# Editing an antibody against a Weeksellaceae DRBM protein

A glutamate sits on a strand of our target, a DRBM domain-containing protein from Weeksellaceae, placing a negative charge right beside a greasy isoleucine. The binder facing it is an antibody Fv.

Target: MVADIEQLKQTIQAKGFRVEHYESPMQFNIIVQTKTGDHCFGEIFTGCNVNERIIIKNRACEKLKELIKQN

Starting design: VH: EVQLVESGPALVKPTQTLTLTCSFSGFSVSTRPVYISWIRQPPGKALEWLALINLYPDSQYITYSSSLKTRLTISKDTSKSQVVLTMTNMDPVDTATYYCARITFNPRAKSYLFDLWGRGTLVTVSS VL: QPVLTQPPSASGTPGQRVTISCSGSSSNIGDTYVSWYQQVPGTAPKLLIYGDSYRQSGVPDRFSGSKSATSASLAISGLQSEDEADYYCAAQDFSLNAFAVFGGGTKLTVL

The two are predicted to dock like this:
């Protein structure tokens, strides 16, 4: 869920990785800098309704969870 | 080397469906958000944005120009590194150079932007 | 009909400074970032300026961009003959759900 994203960011930061989160009405992006490189998760929101934006953010959360497990 | 190459017919008759292919190479589509977009430019006229599609293999996000959405379909085959645009019911006013362009996220701009354009392909719609 | 308004032409002599304006609205320039593209006749557009005022790699620093309210401006100082081209502004537009809306273009002539 979208609320989980802030907890995931805190978990990643606690592991010593840098997290950047960019969000506006027009776009979403999260960049995580690990020792293996940058991992970018995001989408353009142009033309997305509220439900589509939630789906996009939930998929980003799943990718962040996978990144946490691998690191 | 990063490349985008448009291909398709140079001549289409009115009412026919146009199919254009953008072949892309030289960049990863699995590790970051990357999009392909189509833009057209009638001779001597301004650029007009048509559509975009994301290149993630495991998701599909598409946006069309609202004025043209009923005539446009964009799709991808990431295993072939291709994006395809179809445009139905072509008319002489649709004569234009059609470009594909790459959209990537720029952290300095904190936004997505067109960072690479193909050379374009001219499509003439004439009887 | 382009969403953003640009003068159709501009001119200057070598060494002069020329500006190209771009007028929009709160739904595009006012709330989104402006980019500028150079198009030499017969070629694809090339990104010059992004994020209102940042130069793309390889663009000379005599090109600069600025934005105020719902208008943007491209300035070219020290004008050179190779600057002769068409120039387009672009932004996103959240009322049209458009990733890009473009200006009508400005044909720059170097006298």
């Amino acid at each position: 869920m979208v609320a989980d994203i802030e907890q995931l960011k805190q978990t990643i930061q606690a592991k010593g990785f840098r997290v950047e989160h960019y969000e506006s009405p027009m776009q979403f992006n999260i960049i995580v800098q690990t020792k293996t490189g940058d991992h970018c998760f995001g989408e353009i929101f142009t033309g997305c309704n509220v439900n589509e934006r939630i789906i996009i953010k939930n998929r980003a959360c799943e990718k962040l969870k996978e990144l946490i497990k691998q690191n | 080397e990063v490349q985008l190459v448009e291909s398709g017919p140079a001549l289409v008759k009115p009412t026919q469906t146009l199919t254009l292919t953008c072949s892309f190479s030289g960049f990863s589509v699995s590790t970051r958000p990357v999009y392909i977009s189509w833009i057209r430019q009638p001779p001597g006229k301004a650029l007009e944005w048509l559509a975009l599609i994301n290149l993630y293999p495991d998701s599909q996000y598409i946006t069309y120009s609202s004025s043209l959405k009923t005539r446009l379909t964009i799709s991808k085959d990431t295993s072939k590194s291709q994006v395809v645009l179809t445009m139905t019911n072509m008319d002489p006013v649709d004569t234009a150079t059609y470009y594909c362009a790459r959209i990537t996220f720029n952290p300095r701009a904190k936004s997505y932007l067109f960072d690479l354009w193909g050379r374009g392909t001219l499509v003439t719609v004439s009887s | 009909q382009p969403v953003l308004t640009q003068p159709p032409s501009a001119s200057g002599t070598p060494g002069q400074r020329v500006t190209i304006s771009c007028s929009g609205s709160s739904s595009n320039i006012g709330d989104t970032y402006v980019s500028w593209y150079q198009q030499v006749p017969g070629t694809a557009p090339k990104l010059l300026i992004y994020g209102d005022s940042y130069r793309q790699s390889g663009v000379p620093d005599r090109f600069s961009g600025s934005k105020s309210a719902t208008s943007a401006s491209l300035a070219i100082s020290g004008l050179q003959s190779e600057d002769e081209a068409d120039y387009y502004c672009a932004a996103q537009d959240f009322s049209l759900n458009a990733f890009a809306v473009f200006g009508g273009g400005t044909k720059l002539t170097v006298l």

The structures and every shift in binding are computed predictions, unconfirmed by measurement. Binder residues carry HC (heavy chain) or LC (light chain), numbered sequentially along each chain; unprefixed residues are the target's. Each variant builds on the running best, and only improvements carry forward.

## F to S at HC position 105

Problem: HC F105 rests against Y22, N29 and I31. Would I regret ordering serine here?

Solution: Probably; predicted binding gets worse. Serine hydrogen-bonds to N29 but is likely too small to cover this patch.

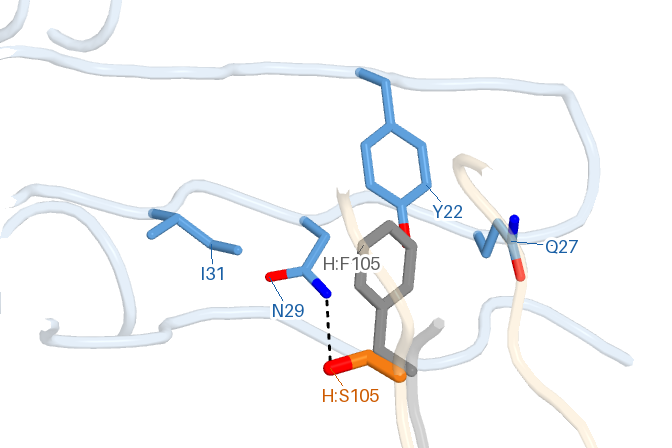
F to S at HC position 105, with the old side chain gray, the new one orange, and target Y22, Q27, N29 and I31 blue. The close-ups each come from a single predicted structure, whose polar contacts are dashed; only those that persist from model to model count as bonds in the text.

## F to H at HC position 105

Problem: Is a variant with histidine facing those same residues predicted to bind better?

Solution: No, it is predicted comparable. Histidine keeps only the N29 contact, but its ring may supply enough bulk. Phenylalanine stays.

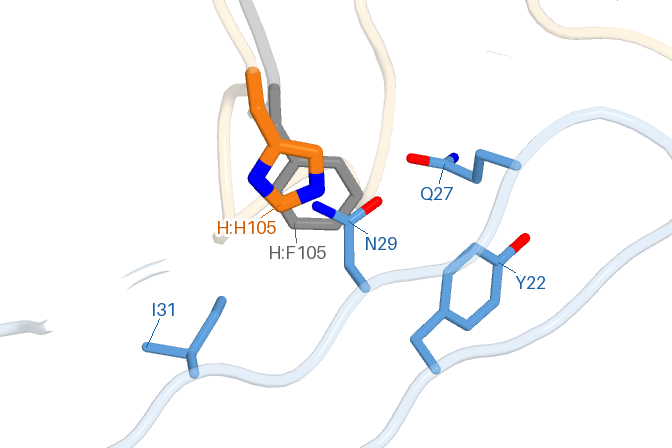
F to H at HC position 105, with target Y22, N29 and I31.

## Y to H at HC position 61

Problem: HC Y61 lies against E43 and I56. What does histidine do to binding?

Solution: It strengthens predicted binding and joins the running best. Histidine hydrogen-bonds to the I44 and T46 backbone and nestles against I44 and C48, suggesting that the smaller ring fits more comfortably.

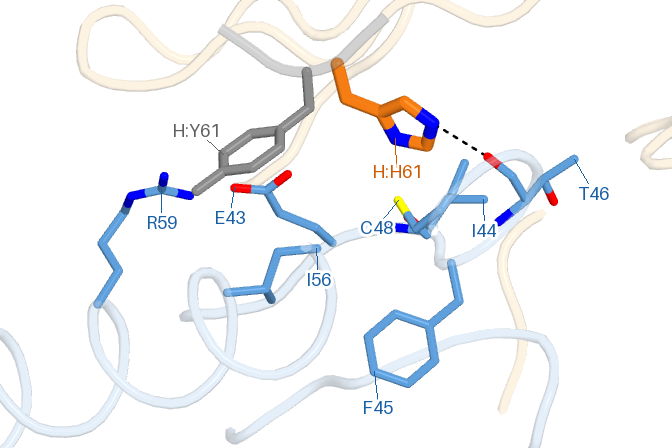
Y to H at HC position 61, with target E43, I44, T46, C48 and I56.

## K to F at HC position 110

Problem: HC K110 touches Y22, and its backbone hydrogen-bonds to Q27. Does phenylalanine make the binder less effective?

Solution: Yes, predicted binding drops. Phenylalanine keeps those contacts and adds E20 and I31, but HC F105 loses Y22. The binder's rings may compete for space.

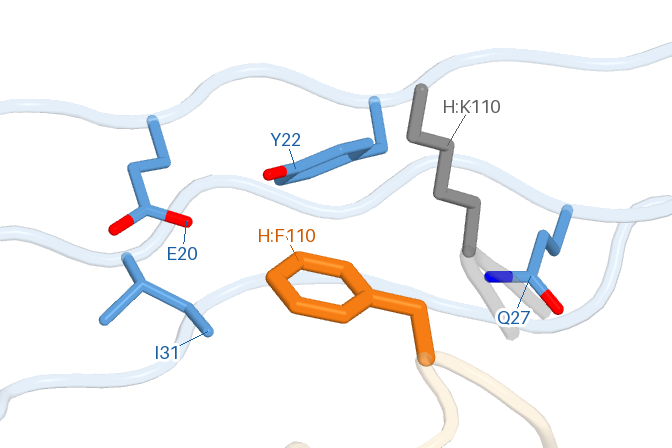
K to F at HC position 110, with target E20, Y22, Q27 and I31.

## I to V at HC position 103, F to Y at HC position 105

Problem: HC I103 grazes I44, while HC F105 now covers Y22, Q27, N29 and I31. Would I regret ordering both edits?

Solution: Probably; computed binding worsens. Valine still grazes I44, and tyrosine retains only N29. Histidine narrowed the contacts similarly without penalty, so that alone is no explanation, and neither edit can be singled out.

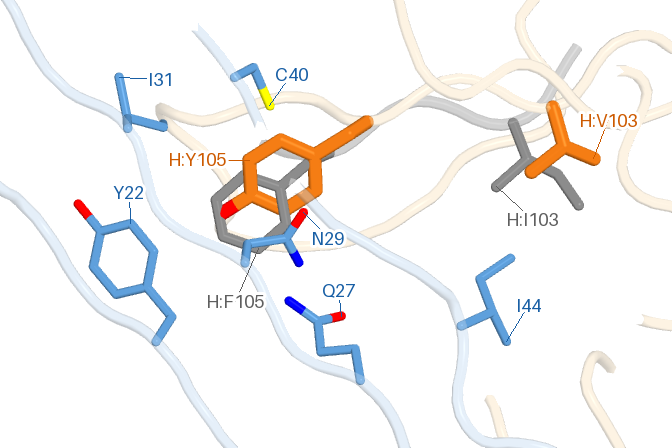
I to V at HC position 103 and F to Y at HC position 105, with target Y22, N29, I31 and I44.

## A to R at LC position 98

Problem: LC A98 only brushes T46. Is the arginine variant predicted to be the better binder?

Solution: No, the prediction is about level. Arginine also just brushes T46, so its extra length probably stays clear of the interface.

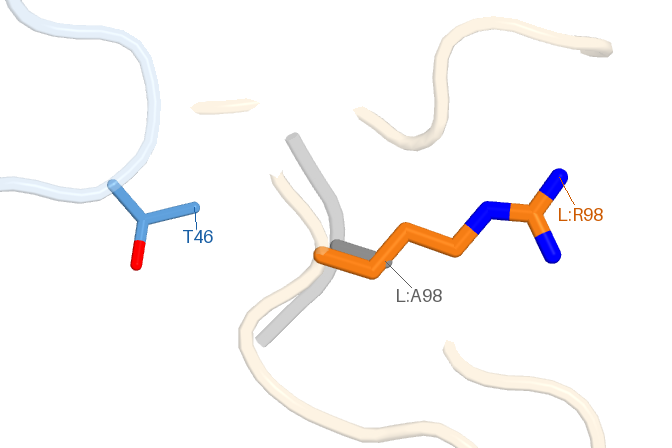
A to R at LC position 98, with target T46.

## Y to L at HC position 35

Problem: HC Y35 presses against I44 and hydrogen-bonds to its backbone. What does leucine do to binding?

Solution: It weakens modelled binding. Leucine still meets I44 but has no hydroxyl for the hydrogen bond, a likely cause of the loss.

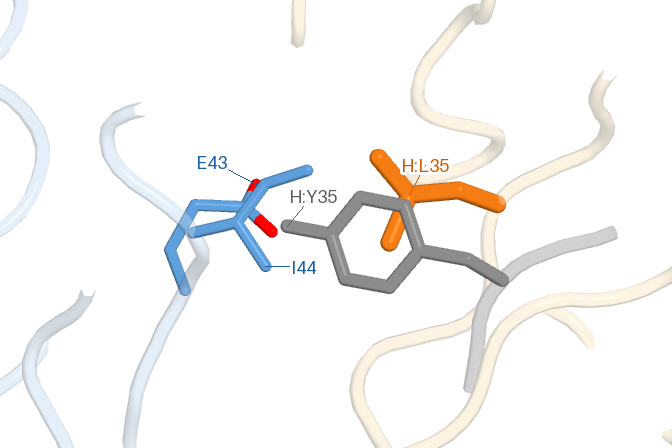
Y to L at HC position 35, with target E43 and I44.

## N to D at HC position 54

Problem: HC N54 sits just within reach of E43. Does aspartate render the binder less effective?

Solution: Yes, it is predicted less effective. Aspartate has nearly the same shape but puts a negative charge near E43, so repulsion is the probable reason.

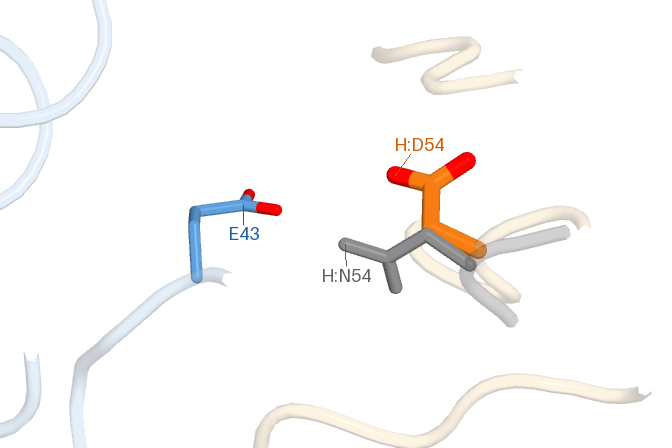
N to D at HC position 54, with target E43.

## Y to K at HC position 56, Y to R at HC position 112

Problem: HC Y56 touches and hydrogen-bonds to K63. HC Y112 lies across Q27, E43 and I44, bonding to N29 and the F28 and E43 backbone. Is this a pair I'd regret ordering?

Solution: Very likely; predicted binding gets far worse. Lysine brings a like charge near K63. Arginine bonds to Q27 and N29 and touches I44, but loses the backbone bonds. Either edit, or both, could be responsible.

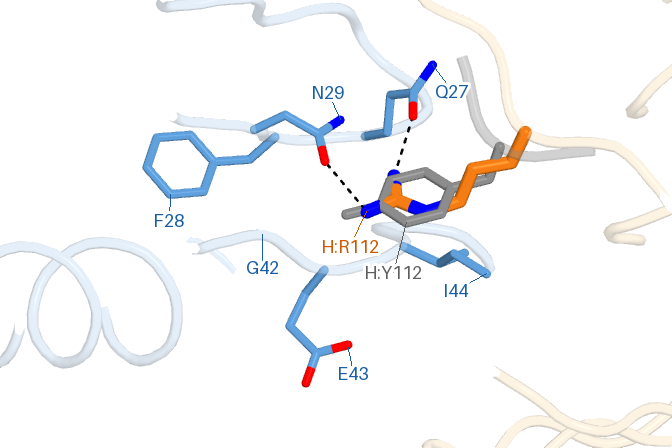
Y to R at HC position 112, with target Q27, F28, N29, E43 and I44.

## S to N at HC position 59, P to M at HC position 107

Problem: HC S59 hydrogen-bonds to E43, and HC P107 skims Y22 and I31. Is the double variant predicted to bind better?

Solution: Yes, it is predicted better, and both edits enter the running best. Asparagine settles against R59 and methionine against I31. Added packing may explain the gain, though this variant cannot divide the credit.

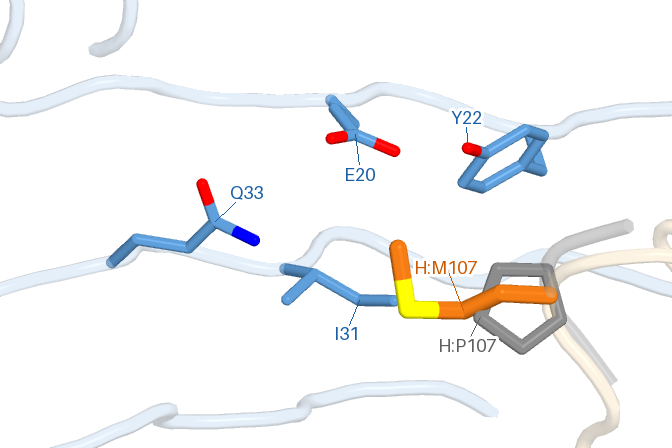
P to M at HC position 107, with target Y22 and I31.

## N to S at HC position 59

Problem: HC N59 leans on R59. What does restoring serine, while keeping HC M107, do to binding?

Solution: It weakens predicted binding. Serine hardly reaches E43 or R59, suggesting that asparagine contributes in its own right through its longer reach.

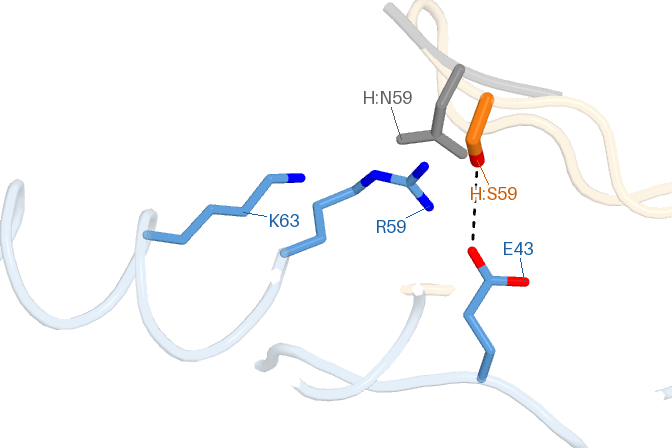
N to S at HC position 59, with target E43, R59 and K63.

## S to T at HC position 111

Problem: HC S111 makes glancing contact with Q27. Does threonine make the binder less effective?

Solution: No, it is modelled as about equally effective. Threonine only skims M26 and Q27, probably too lightly to matter.

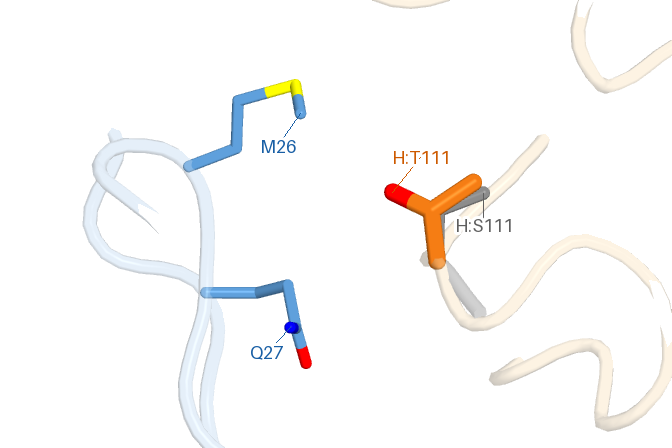
S to T at HC position 111, with target M26 and Q27.

## A to P at LC position 98

Problem: LC A98 still has only slight contact with T46. Would I regret ordering proline?

Solution: Very likely; computed binding is far worse. Proline's own contact is just as slight, but LC T32 and LC Y33 lose M26. Since arginine is tolerated here, proline's constrained backbone may be distorting the loop.

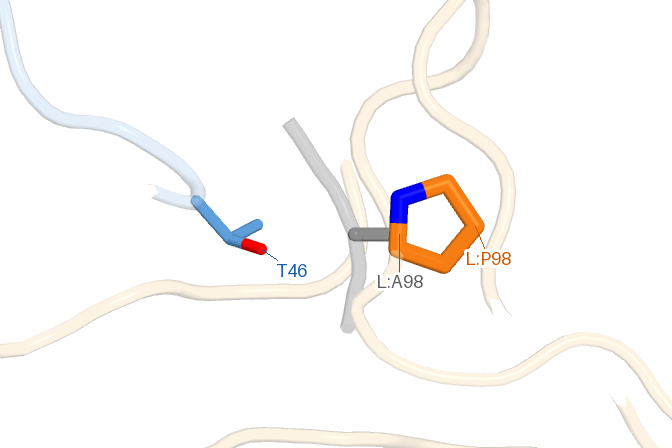
A to P at LC position 98, with target T46.

## H to Y at HC position 61

Problem: HC H61 now hydrogen-bonds to E43 and touches I44 and C48. Is a return to tyrosine predicted to bind better?

Solution: No, it is predicted far worse. Tyrosine keeps the packing and trades the E43 bond for bonds to the I44 and T46 backbone. Histidine made those same backbone bonds when it first won, so the contacts don't explain the preference.

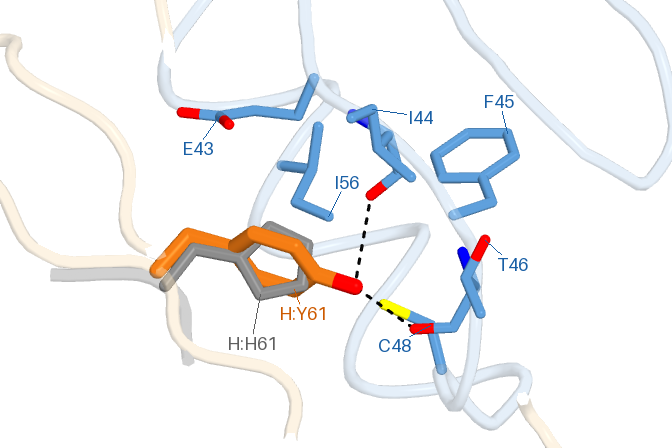
H to Y at HC position 61, with target E43, I44, T46 and C48.

## N to G at LC position 97

Problem: LC N97 rests on G47. What does glycine do to binding?

Solution: It strengthens predicted binding, giving a new running best. Glycine scarcely meets T46 and G47, while LC Q92 gains packing against T46. A more flexible backbone may let the loop settle closer.

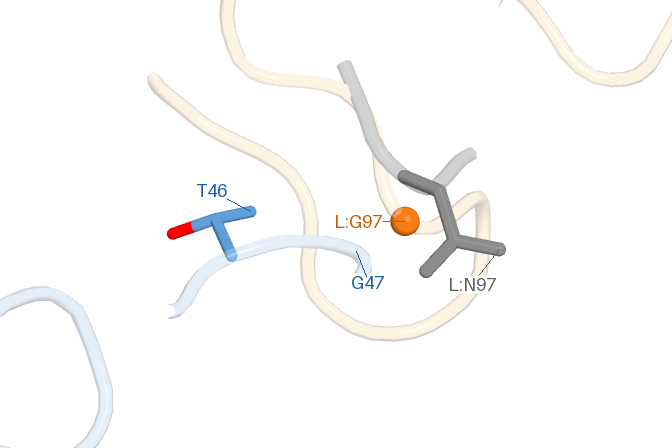
N to G at LC position 97, with target T46 and G47.

## S to T at HC position 111, with LC G97 in place

Problem: HC S111 still just grazes Q27. Does threonine render this version less effective?

Solution: No, predicted binding holds steady. Threonine again stays at the fringe of M26 and Q27, and serine is kept.

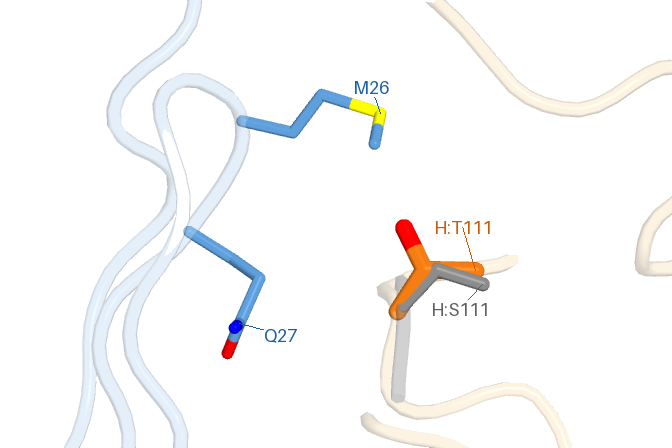
S to T at HC position 111, with target M26 and Q27.

## What this target wants

The overall best carries Y to H at position 61, S to N at position 59 and P to M at position 107 on HC, plus N to G at position 97 on LC. It is predicted to bind far better than the start, with a confidently modelled interface.

Final design: VH: EVQLVESGPALVKPTQTLTLTCSFSGFSVSTRPVYISWIRQPPGKALEWLALINLYPDNQHITYSSSLKTRLTISKDTSKSQVVLTMTNMDPVDTATYYCARITFNMRAKSYLFDLWGRGTLVTVSS VL: QPVLTQPPSASGTPGQRVTISCSGSSSNIGDTYVSWYQQVPGTAPKLLIYGDSYRQSGVPDRFSGSKSATSASLAISGLQSEDEADYYCAAQDFSLGAFAVFGGGTKLTVL

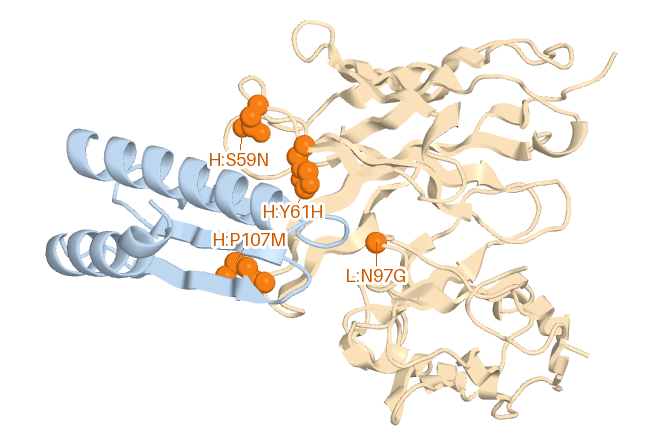
The whole final complex, with the target pale blue, the binder pale orange and side chains that differ from the start as orange spheres.

Around E43 and I44, the predictions favor side chains that both pack and hydrogen-bond: tyrosine at HC 35, histidine at HC 61 and probably tyrosine at HC 112, which was only changed in a pair. Neutral asparagine suits HC 54 beside E43 and HC 59 against R59.

At the Y22, N29 and I31 patch, they favor phenylalanine or histidine at HC 105 and lysine over phenylalanine at HC 110. Methionine fits at HC 107, though its own contribution is untested. Near M26, T46 and G47, loop shape appears to matter, with glycine preferred at LC 97 and alanine or arginine acceptable at LC 98.

The predictions argue against negative charge beside E43, possibly positive charge beside K63, leucine at HC 35, serine at HC 105, and especially tyrosine at HC 61 or proline at LC 98.